# Designing a minibinder against a HicB-like antitoxin, one substitution at a time

The target is the HicB-like antitoxin of toxin-antitoxin system domain-containing protein, from a Microgenomates group bacterium.

Target sequence: MYFLITFNFAPTKLYLAILWYNLFMRKNLKIMEYNAVFTSEDGGGFSVSVPELSGCFSQGDTFEEAQKNIKEAIELYLEPEFNKAPVYSVDPRNQFMAPIKVTFAI

Starting binder, 77 residues: PSEEEKFAAMSEEERLAEAKRIVNEVVSKIPDENKRRRLQRKGYETAEAAAQGDIPFELFLRIFLLGIYNSVIKPMQ

This is the structural model for those sequences.
């Protein structure tokens, strides 16, 4: 999709670029894991953000839809044209969230 | 100059206002109030990232419009 905007080539060269991109990505696949924070919304549905990826969000009417949509958003975010900085994370499997109860004066 | 260059030339405050203006214009066309509020809120979060320089303007647009497509356009088809 995006490459169609940036290339003014003959259709055959475009097709080859798409094939090369797909083959290259398969050869150089990295398995990356990111924690996503899901929020159940008032009025229904879910919103979701990825704290490690500033500006990366999605939503859905169900949790499963929001999951699928955030995966797509992360993949977009990590496209080579936008990824100028190394992607850093602590292993998400070593992280967790917990509510902390506090009291305070008015 | 490209839209990206125009955006980058703005101040942070101007970038935030422009990105929020785009979010508001698009979500105003969504009849479902819950989807509109949800998409506006997340759109504002992405707009803030773009204004701060964390992401380019083009990525802000693509992330936001992907959200619109998946929540509004795709289910209608």
């Amino acid at each position: 999709m995006y490459f169609l905007i940036t290339f003014n080539f003959a259709p055959t060269k475009l097709y080859l670029a798409i094939l090369w991109y797909n083959l290259f990505m398969r050869k150089n696949l990295k398995i990356m894991e990111y924690n996503a924070v899901f929020t159940s919304e008032d009025g229904g549905g879910f919103s979701v953000s990825v704290p490690e990826l500033s500006g990366c969000f999605s939503q859905g009417d169900t949790f499963e839809e929001a999951q699928k949509n955030i995966k797509e958003a992360i993949e977009l975010y990590l496209e080579p044209e936008f990824n100028k900085a190394p992607v850093y994370s602590v292993d998400p499997r070593n992280q967790f969230m917990a509510p902390i109860k506090v009291t305070f004066a008015i | 100059p490209s839209e990206e260059e125009k955006f980058a030339a703005m101040s942070e405050e101007e970038r935030l206002a422009e990105a929020k203006r785009i979010v508001n214009e698009v979500v105003s066309k969504i009849p479902d109030e819950n989807k509109r509020r949800r998409l506006q809120r997340k759109g504002y979060e992405t707009a803030e990232a773009a204004a701060q320089g964390d992401i380019p303007f083009e990525l802000f647009l693509r992330i936001f419009l992907l959200g619109i497509y998946n929540s509004v356009i795709k289910p209608m088809q």

The structures and the direction of every binding change described here were computed, and none has been confirmed by measurement.

## I63→M

I63 sits on the binder's helix 4, where it made only light contact with the target's G55, F57, A73 and L76. This round replaced it with methionine, another nonpolar side chain of similar bulk.

Predicted affinity stayed about level, so the starting design remained the current lead. M63 settled against C56, A73 and L76. Trading one greasy side chain for another probably changed too little of the chemistry to matter.

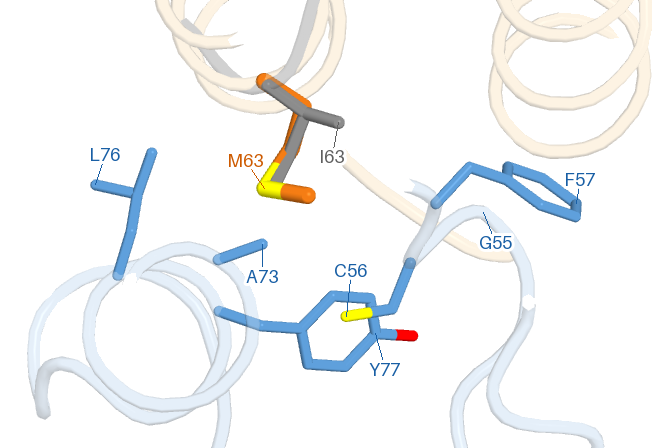
The binder's I63→M substitution beside target residues G55, C56, F57, A73, L76 and Y77, with the old side chain in gray, the new one in orange and the target in blue. Here and below, any dashes link polar atoms that lie close in one sampled model; the text goes by what most predictions agree on, which may be fewer bonds.

## K42→Y with K74→Q

Two lysines changed together. K42, on helix 3, lay against S47 and F57 on the target's strands. K74, on helix 4, sat near the target's K68, an unfavorable pairing of like charges. They became tyrosine and glutamine.

The modelled interface was essentially unchanged, and the lead stayed put. Y42 rested on F57 and S58, while Q74 made no lasting contact. Removing the K74 charge should have eased some repulsion, but no clear gain appeared, and the pair can't be separated.

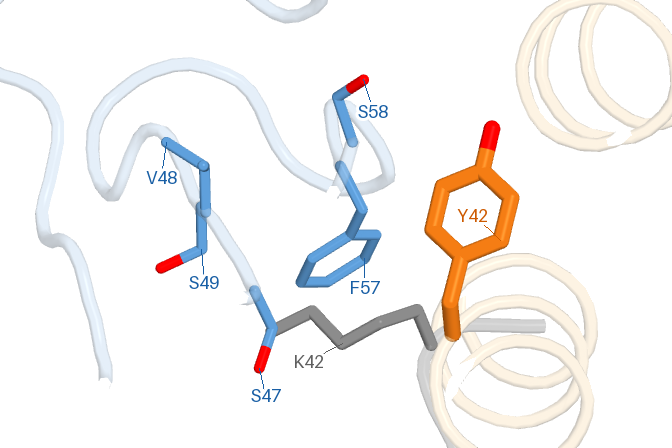
The binder's K42→Y substitution near target residues S47, V48, S49, F57 and S58.

## F64→Y with N70→W

Both positions are on helix 4. F64 had no steady contact with the target. N70 touched N69 and hydrogen-bonded to E72, both on a target helix. Tyrosine replaced the first and tryptophan the second.

The modelled interface deteriorated sharply, and the lead was kept. The model could not place this variant reliably, so there are no new contacts to interpret. Tryptophan is much larger than asparagine and may not fit in a polar spot, but F64→Y could equally share the blame.

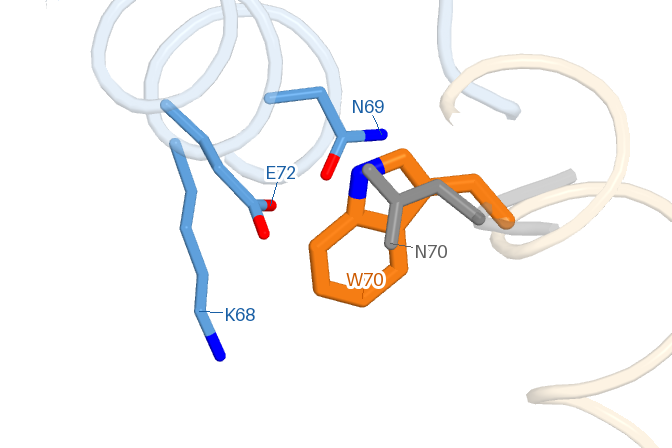
The binder's N70→W substitution, laid onto the earlier design's pose, near target residues K68, N69 and E72.

## R62→W

R62, on helix 4, did two jobs: it lay against L76 and F82 on the target, and it formed a salt bridge with E79. Tryptophan took its place.

Predicted affinity decreased, and the lead held. W62 still covered L76 and F82, and the nearby binder residues D54 and P56 even picked up contacts with A85, N83 and K84. What disappeared was the salt bridge, so the likely cost was losing a positive charge opposite E79.

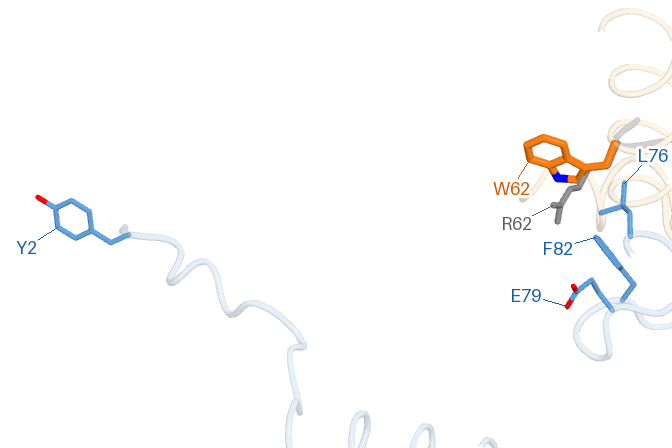
The binder's R62→W substitution near target residues Y2, L76, E79 and F82.

## R62→M

The same arginine, with the same contacts to L76, F82 and E79, was next changed to methionine, which is flexible and nonpolar but uncharged.

Again the modelled interface deteriorated, leaving the lead in place. M62 kept the contacts with L76 and F82 but could not pair with E79. This fits the idea that greasy contact alone does not make up for the missing charge.

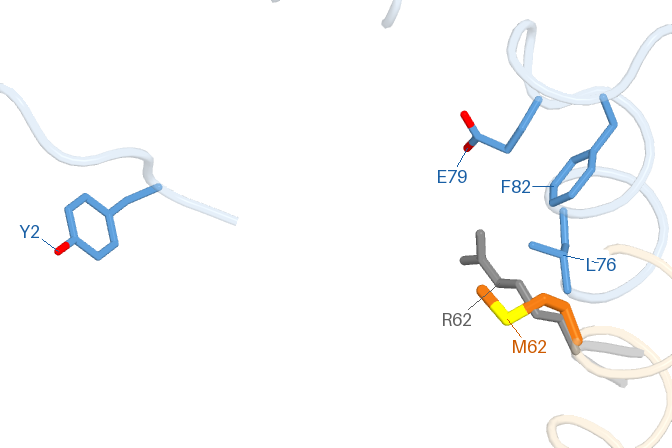
The binder's R62→M substitution near target residues Y2, L76, E79 and F82.

## R38→Y with E45→L

R38, on helix 3, was among the binder's busiest residues. It lay against E41 and Q59, hydrogen-bonded to the backbone of G44 and formed a salt bridge with D61. E45, on the same helix, had no steady contact. They became tyrosine and leucine.

Predicted affinity fell steeply, and the lead was unchanged. No trustworthy placement emerged for the variant. Tyrosine cannot supply arginine's positive charge near E41 and D61, a plausible cause, though the contribution of E45→L is unknown.

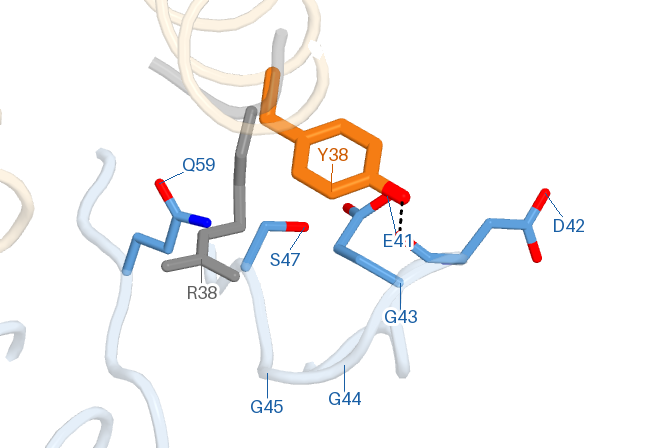
The binder's R38→Y substitution near target residues E41, D42, G43, G44, G45, S47 and Q59.

## T46→L with I63→M

T46, on helix 3, lay against G55 in a target loop and hydrogen-bonded to its backbone. I63 touched G55, F57, A73 and L76 lightly. Leucine replaced the threonine, and methionine returned at position 63.

The modelled interface was worse, so the lead carried on. L46 moved onto F57, M63 met C56 and L76, and the binder's K42 swapped its contact with F57 for one with Q59. Because I63→M alone had been roughly neutral, suspicion falls on T46→L, which gave up a polar group and its hydrogen bond to G55.

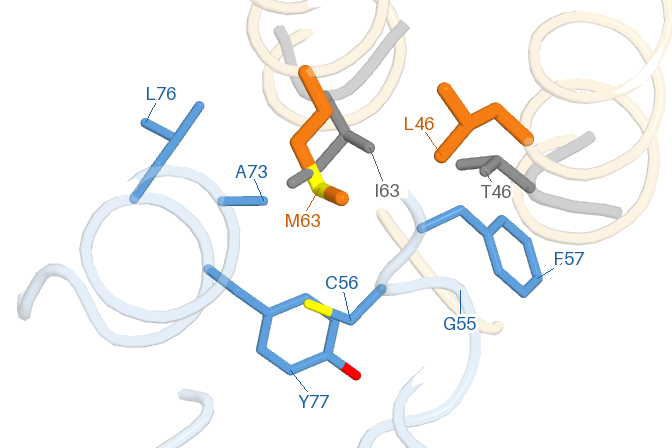
The binder's T46→L and I63→M substitutions near target residues G55, C56, F57, A73, L76 and Y77.

## T46→Y with N70→T

T46, with its hydrogen bond to the backbone of G55, was tried as tyrosine. In the same round N70, the partner of N69 and E72, became threonine.

Predicted affinity dropped by a large margin, and the lead survived. The model offered no dependable pose. Tyrosine is far bulkier than threonine and may crowd the space beside G55, but this round doesn't separate the two changes.

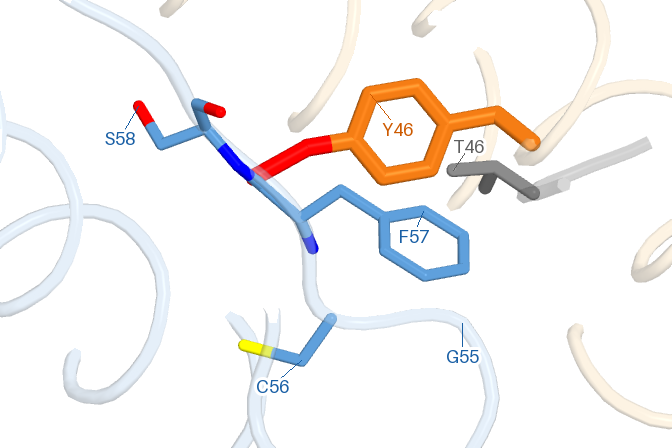
The binder's T46→Y substitution near target residues G55, C56, F57 and S58.

## R62→Y

Here R62, still touching L76 and F82 and bridging to E79, was replaced with tyrosine, which is aromatic and carries a hydroxyl group.

The modelled interface deteriorated, and the lead was retained. Y62 kept L76 and F82, and the binder's D54 gained a backbone-to-backbone hydrogen bond with A85. As with tryptophan and methionine, the salt bridge to E79 was gone, which remains the simplest explanation.

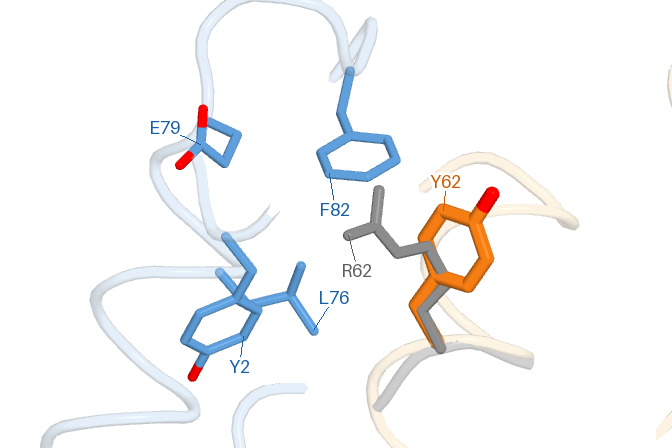
The binder's R62→Y substitution near target residues Y2, L76, E79 and F82.

## E58→Y with K74→A

E58, at the start of helix 4, lay against the target's F82. K74, farther along the helix, sat near the like-charged K68. Tyrosine and alanine replaced them.

Predicted affinity decreased, and the lead did not change. Y58 still met F82, and A74 made no steady contact. On paper, an aromatic partner for F82 and one less repulsive charge both look helpful, so the contacts do not explain this result.

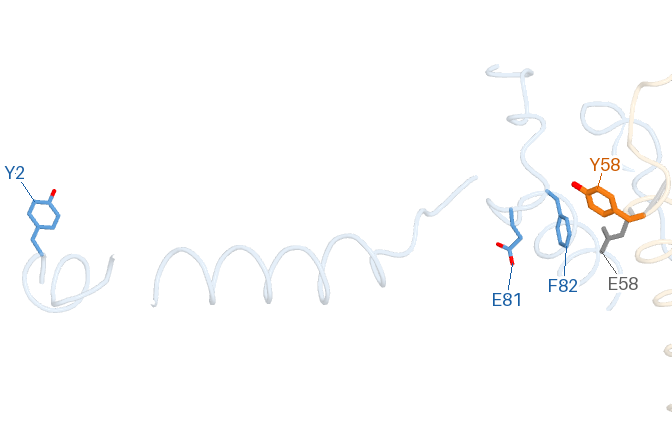
The binder's E58→Y substitution near target residues Y2, E81 and F82.

## D54→V with N70→T

D54, in the loop before helix 4, hydrogen-bonded to S54 on the target and rested against it. N70 touched N69 and hydrogen-bonded to E72. The replacements were valine and threonine.

The modelled interface was worse, and the lead stood. V54 only brushed S54 and Y77, while T70 kept N69 but lost the hydrogen bond to E72. Valine's side chain cannot hydrogen-bond, so a loss of polar pairing at both sites is a reasonable reading, with the shares unknown.

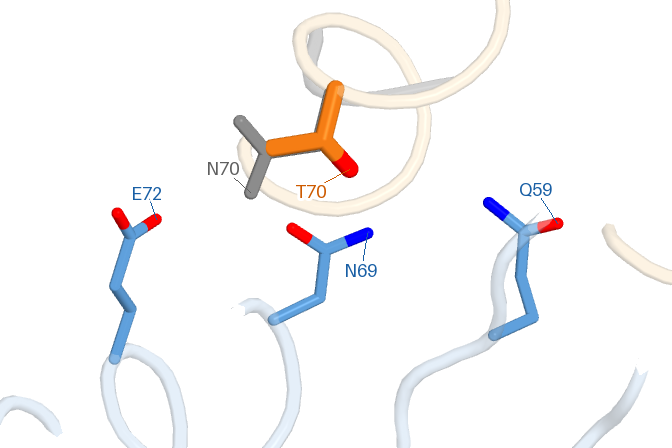
The binder's N70→T substitution near target residues Q59, N69 and E72.

## K42→R with R62→H

K42 lay against S47 and F57; R62 covered L76 and F82 and bridged to E79. Arginine went in at 42 and histidine at 62.

Predicted affinity went down, and the lead was kept. R42 actually gained partners: a salt bridge with E41 and a hydrogen bond to S47, on top of the old contacts. H62 held on to L76 and F82 but not E79. The lost bridge at 62 may have outweighed the gains at 42, in line with the other changes to R62.

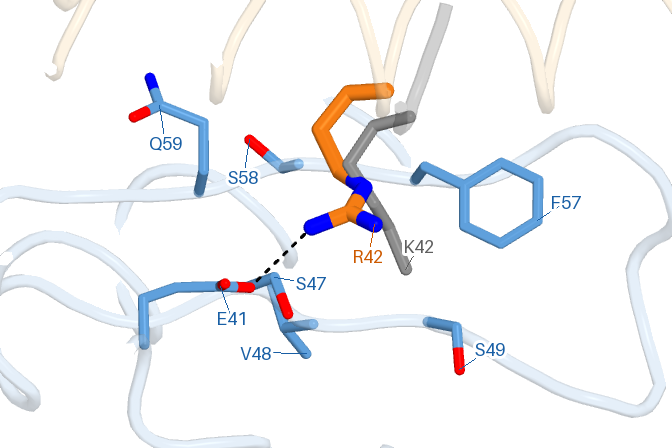
The binder's K42→R substitution near target residues E41, S47, V48, S49, F57, S58 and Q59.

## D54→N with L66→Y

D54 was paired with S54 on the target. L66, on helix 4, lay against E72 and A73 on a target helix. They became asparagine and tyrosine.

The modelled interface deteriorated badly, so the lead remained. No believable pose was found. Asparagine is close to aspartate in size, whereas tyrosine is larger and more polar than leucine, which makes L66→Y the likelier problem, though this is unproven.

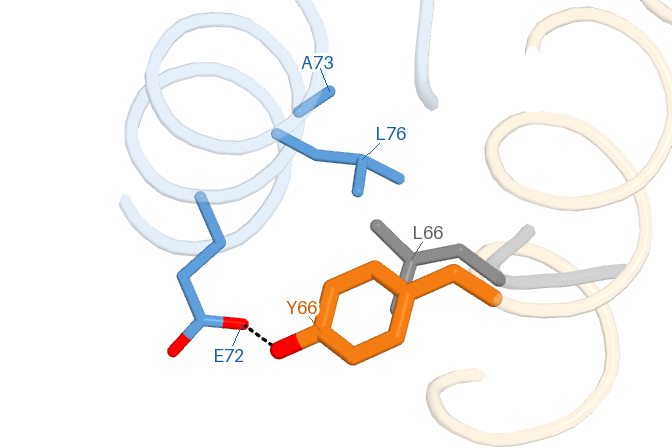
The binder's L66→Y substitution near target residues E72, A73 and L76.

## N70→H

N70, with its contact to N69 and hydrogen bond to E72, was changed on its own, to histidine.

Predicted affinity barely moved, and the lead stayed as it was. H70 hydrogen-bonded to both S58 and E72 and touched N69. Elsewhere, though, the binder's N34 lost its contacts with G43, and K35 lost its salt bridge with D61. The local gain and the distant losses may have canceled out.

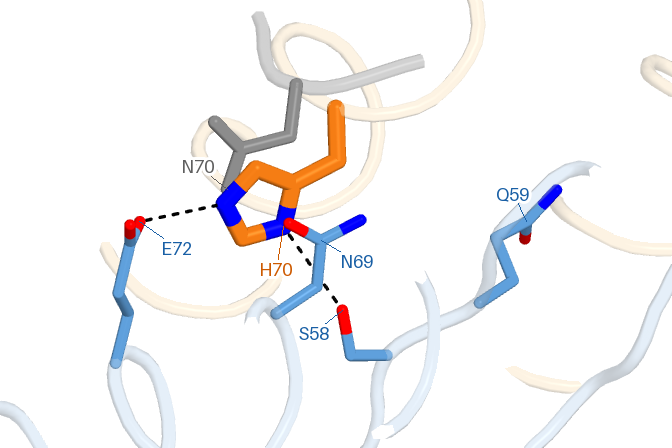
The binder's N70→H substitution near target residues S58, Q59, N69 and E72.

## L39→V with I63→L

L39, on helix 3, rested on the target's Q59. I63 made its light contacts with G55, F57, A73 and L76. Valine and leucine replaced them.

The modelled interface improved, and this double variant became the current lead. V39 kept Q59, while L63 settled more firmly on A73 and L76. Two binder neighbors also gained contacts: R38 with G45, and L66 with L76. A better nonpolar fit around A73 and L76 is a likely contributor, but neither substitution was tested alone.

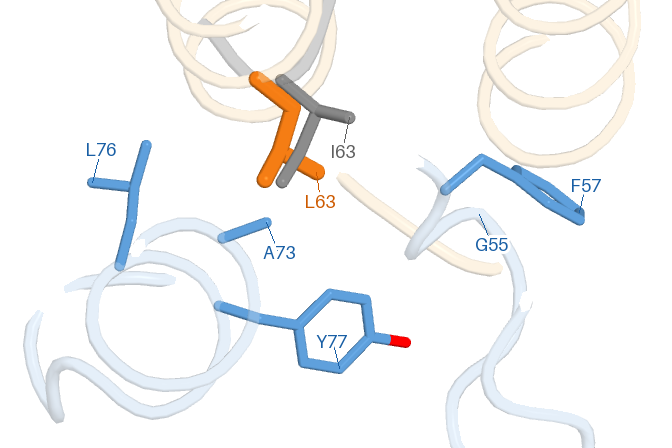
The binder's I63→L substitution near target residues G55, F57, A73, L76 and Y77.

## R62→Y, a second time

In the new lead, R62 touched L76 and F82 and formed salt bridges with both E79 and E81. Tyrosine was tried here again.

Predicted affinity decreased, and the lead with V39 and L63 was kept. Y62 lay against Y15, L76 and F82, so it had aromatic company, yet both salt bridges were gone. Charge again looks like the missing ingredient.

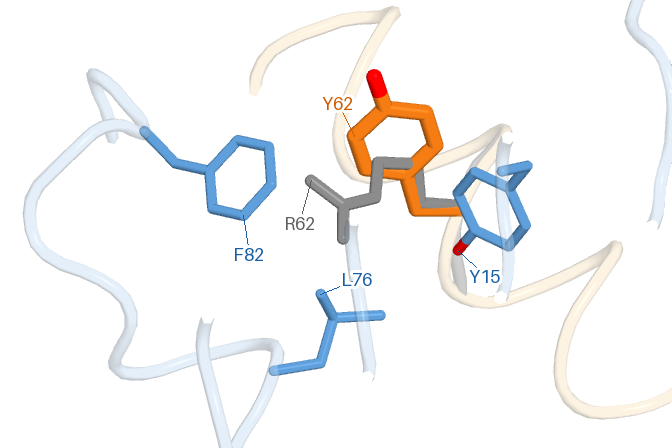
The binder's R62→Y substitution near target residues Y15, L76 and F82, with the old binder laid onto the new pose.

## R38→G with L59→P

R38 now touched E41, G45 and Q59, hydrogen-bonded to Q59 and the backbone of G44, and bridged to D61. L59, on helix 4, was buried against L76, Y77 and F82. Glycine and proline replaced them.

The modelled interface was far worse, and the lead was unaffected. The model placed the variant without confidence. Glycine has no side chain to make R38's contacts, and proline tends to disrupt a helix, so either change could be damaging.

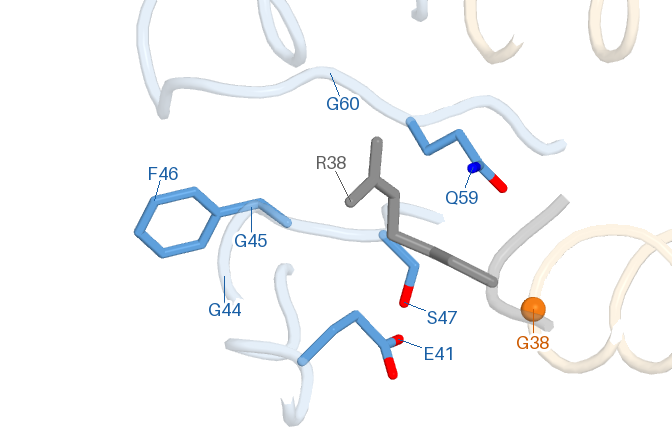
The binder's R38→G substitution near target residues E41, G44, G45, F46, S47, Q59 and G60.

## K42→S with R62→Y

K42 still lay against S47 and F57, and R62 still bridged to E79 and E81 while covering L76 and F82. Serine and tyrosine went in together.

Predicted affinity held roughly steady, so the lead continued. S42 only grazed F57, S58 and Q59, Y62 kept L76 and F82, and the whole pose shifted. Since R62→Y alone had been worse on this same lead, K42→S may have offset some of the cost, but the shifted pose makes that tentative.

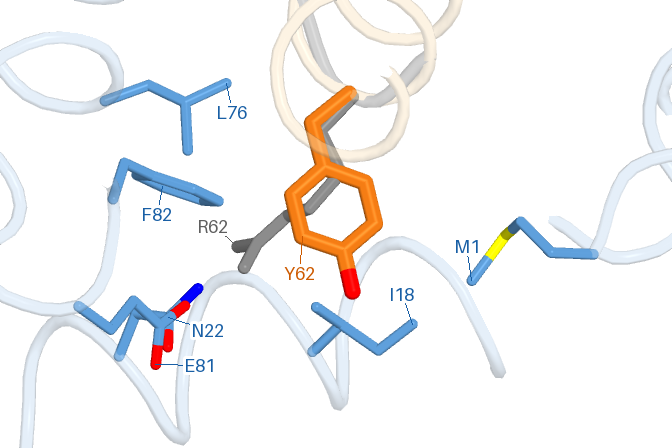
The binder's R62→Y substitution near target residues M1, I18, N22, L76, E81 and F82, with the old binder laid onto the new pose.

## K42→A

This time K42, in contact with S47 and F57, changed alone, to alanine, which is small and uncharged.

The modelled interface improved, and the variant became the lead. A42 sat against F57 and S58. A short nonpolar side chain probably suits the space beside the aromatic F57 better than a long charged one. The gain came even though the binder's E58 now lay near the like-charged E81.

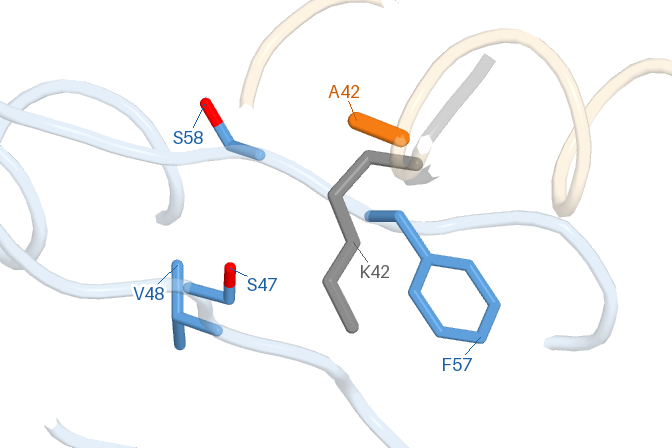
The binder's K42→A substitution near target residues S47, V48, F57 and S58.

## The final design

The best design overall carries three substitutions: L39→V, I63→L and K42→A. Its predicted affinity is far higher than the starting design's.

Final binder: PSEEEKFAAMSEEERLAEAKRIVNEVVSKIPDENKRRRVQRAGYETAEAAAQGDIPFELFLRLFLLGIYNSVIKPMQ

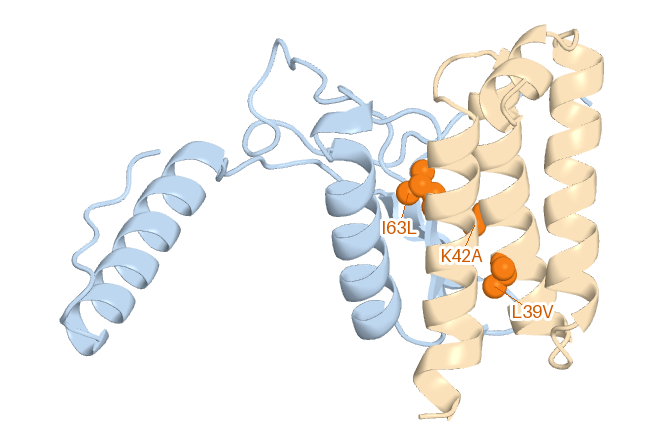
The whole final complex, with the target in pale blue, the binder in pale orange and the side chains that differ from the start as orange spheres.

## What this target wants from a binder

The predictions favor a binder that matches charge at the edges of the interface and packs nonpolar side chains between them. The clearest lesson is at position 62. Its arginine faces the target's acidic E79 and E81 while also covering L76 and F82. Every uncharged or weakly charged replacement tried alone was predicted to be worse, even with the nonpolar contacts intact. Keep a long, positively charged side chain there.

R38 appears to play a similar role near E41 and D61. Both rounds that removed it collapsed, though each carried a second change. K35 and R41, never altered, also pair with D61 and E41.

At position 63, next to A73 and L76, nonpolar side chains are favored: methionine was neutral, and leucine was part of an improvement shared with L39→V. L59 and L66 line the same greasy region, and the rounds that put proline or tyrosine there fared very badly, again in company. At position 42, beside F57 and S58, small and nonpolar is the best-supported choice. Extra polar partners for arginine there did not rescue a round that also lost R62.

Small polar residues seem to suit the remaining spots. T46 reaches the backbone of G55, and both larger, different side chains came with losses. D54 pairs with S54, and N70 with E72; histidine was tolerated at 70, whereas the rounds with threonine or tryptophan were worse.

What to avoid, then, is giving up a charge that faces an acidic residue in exchange for more greasy contact, and forcing bulk into tight polar spots. Where substitutions arrived in pairs, testing each one alone would be the natural next step.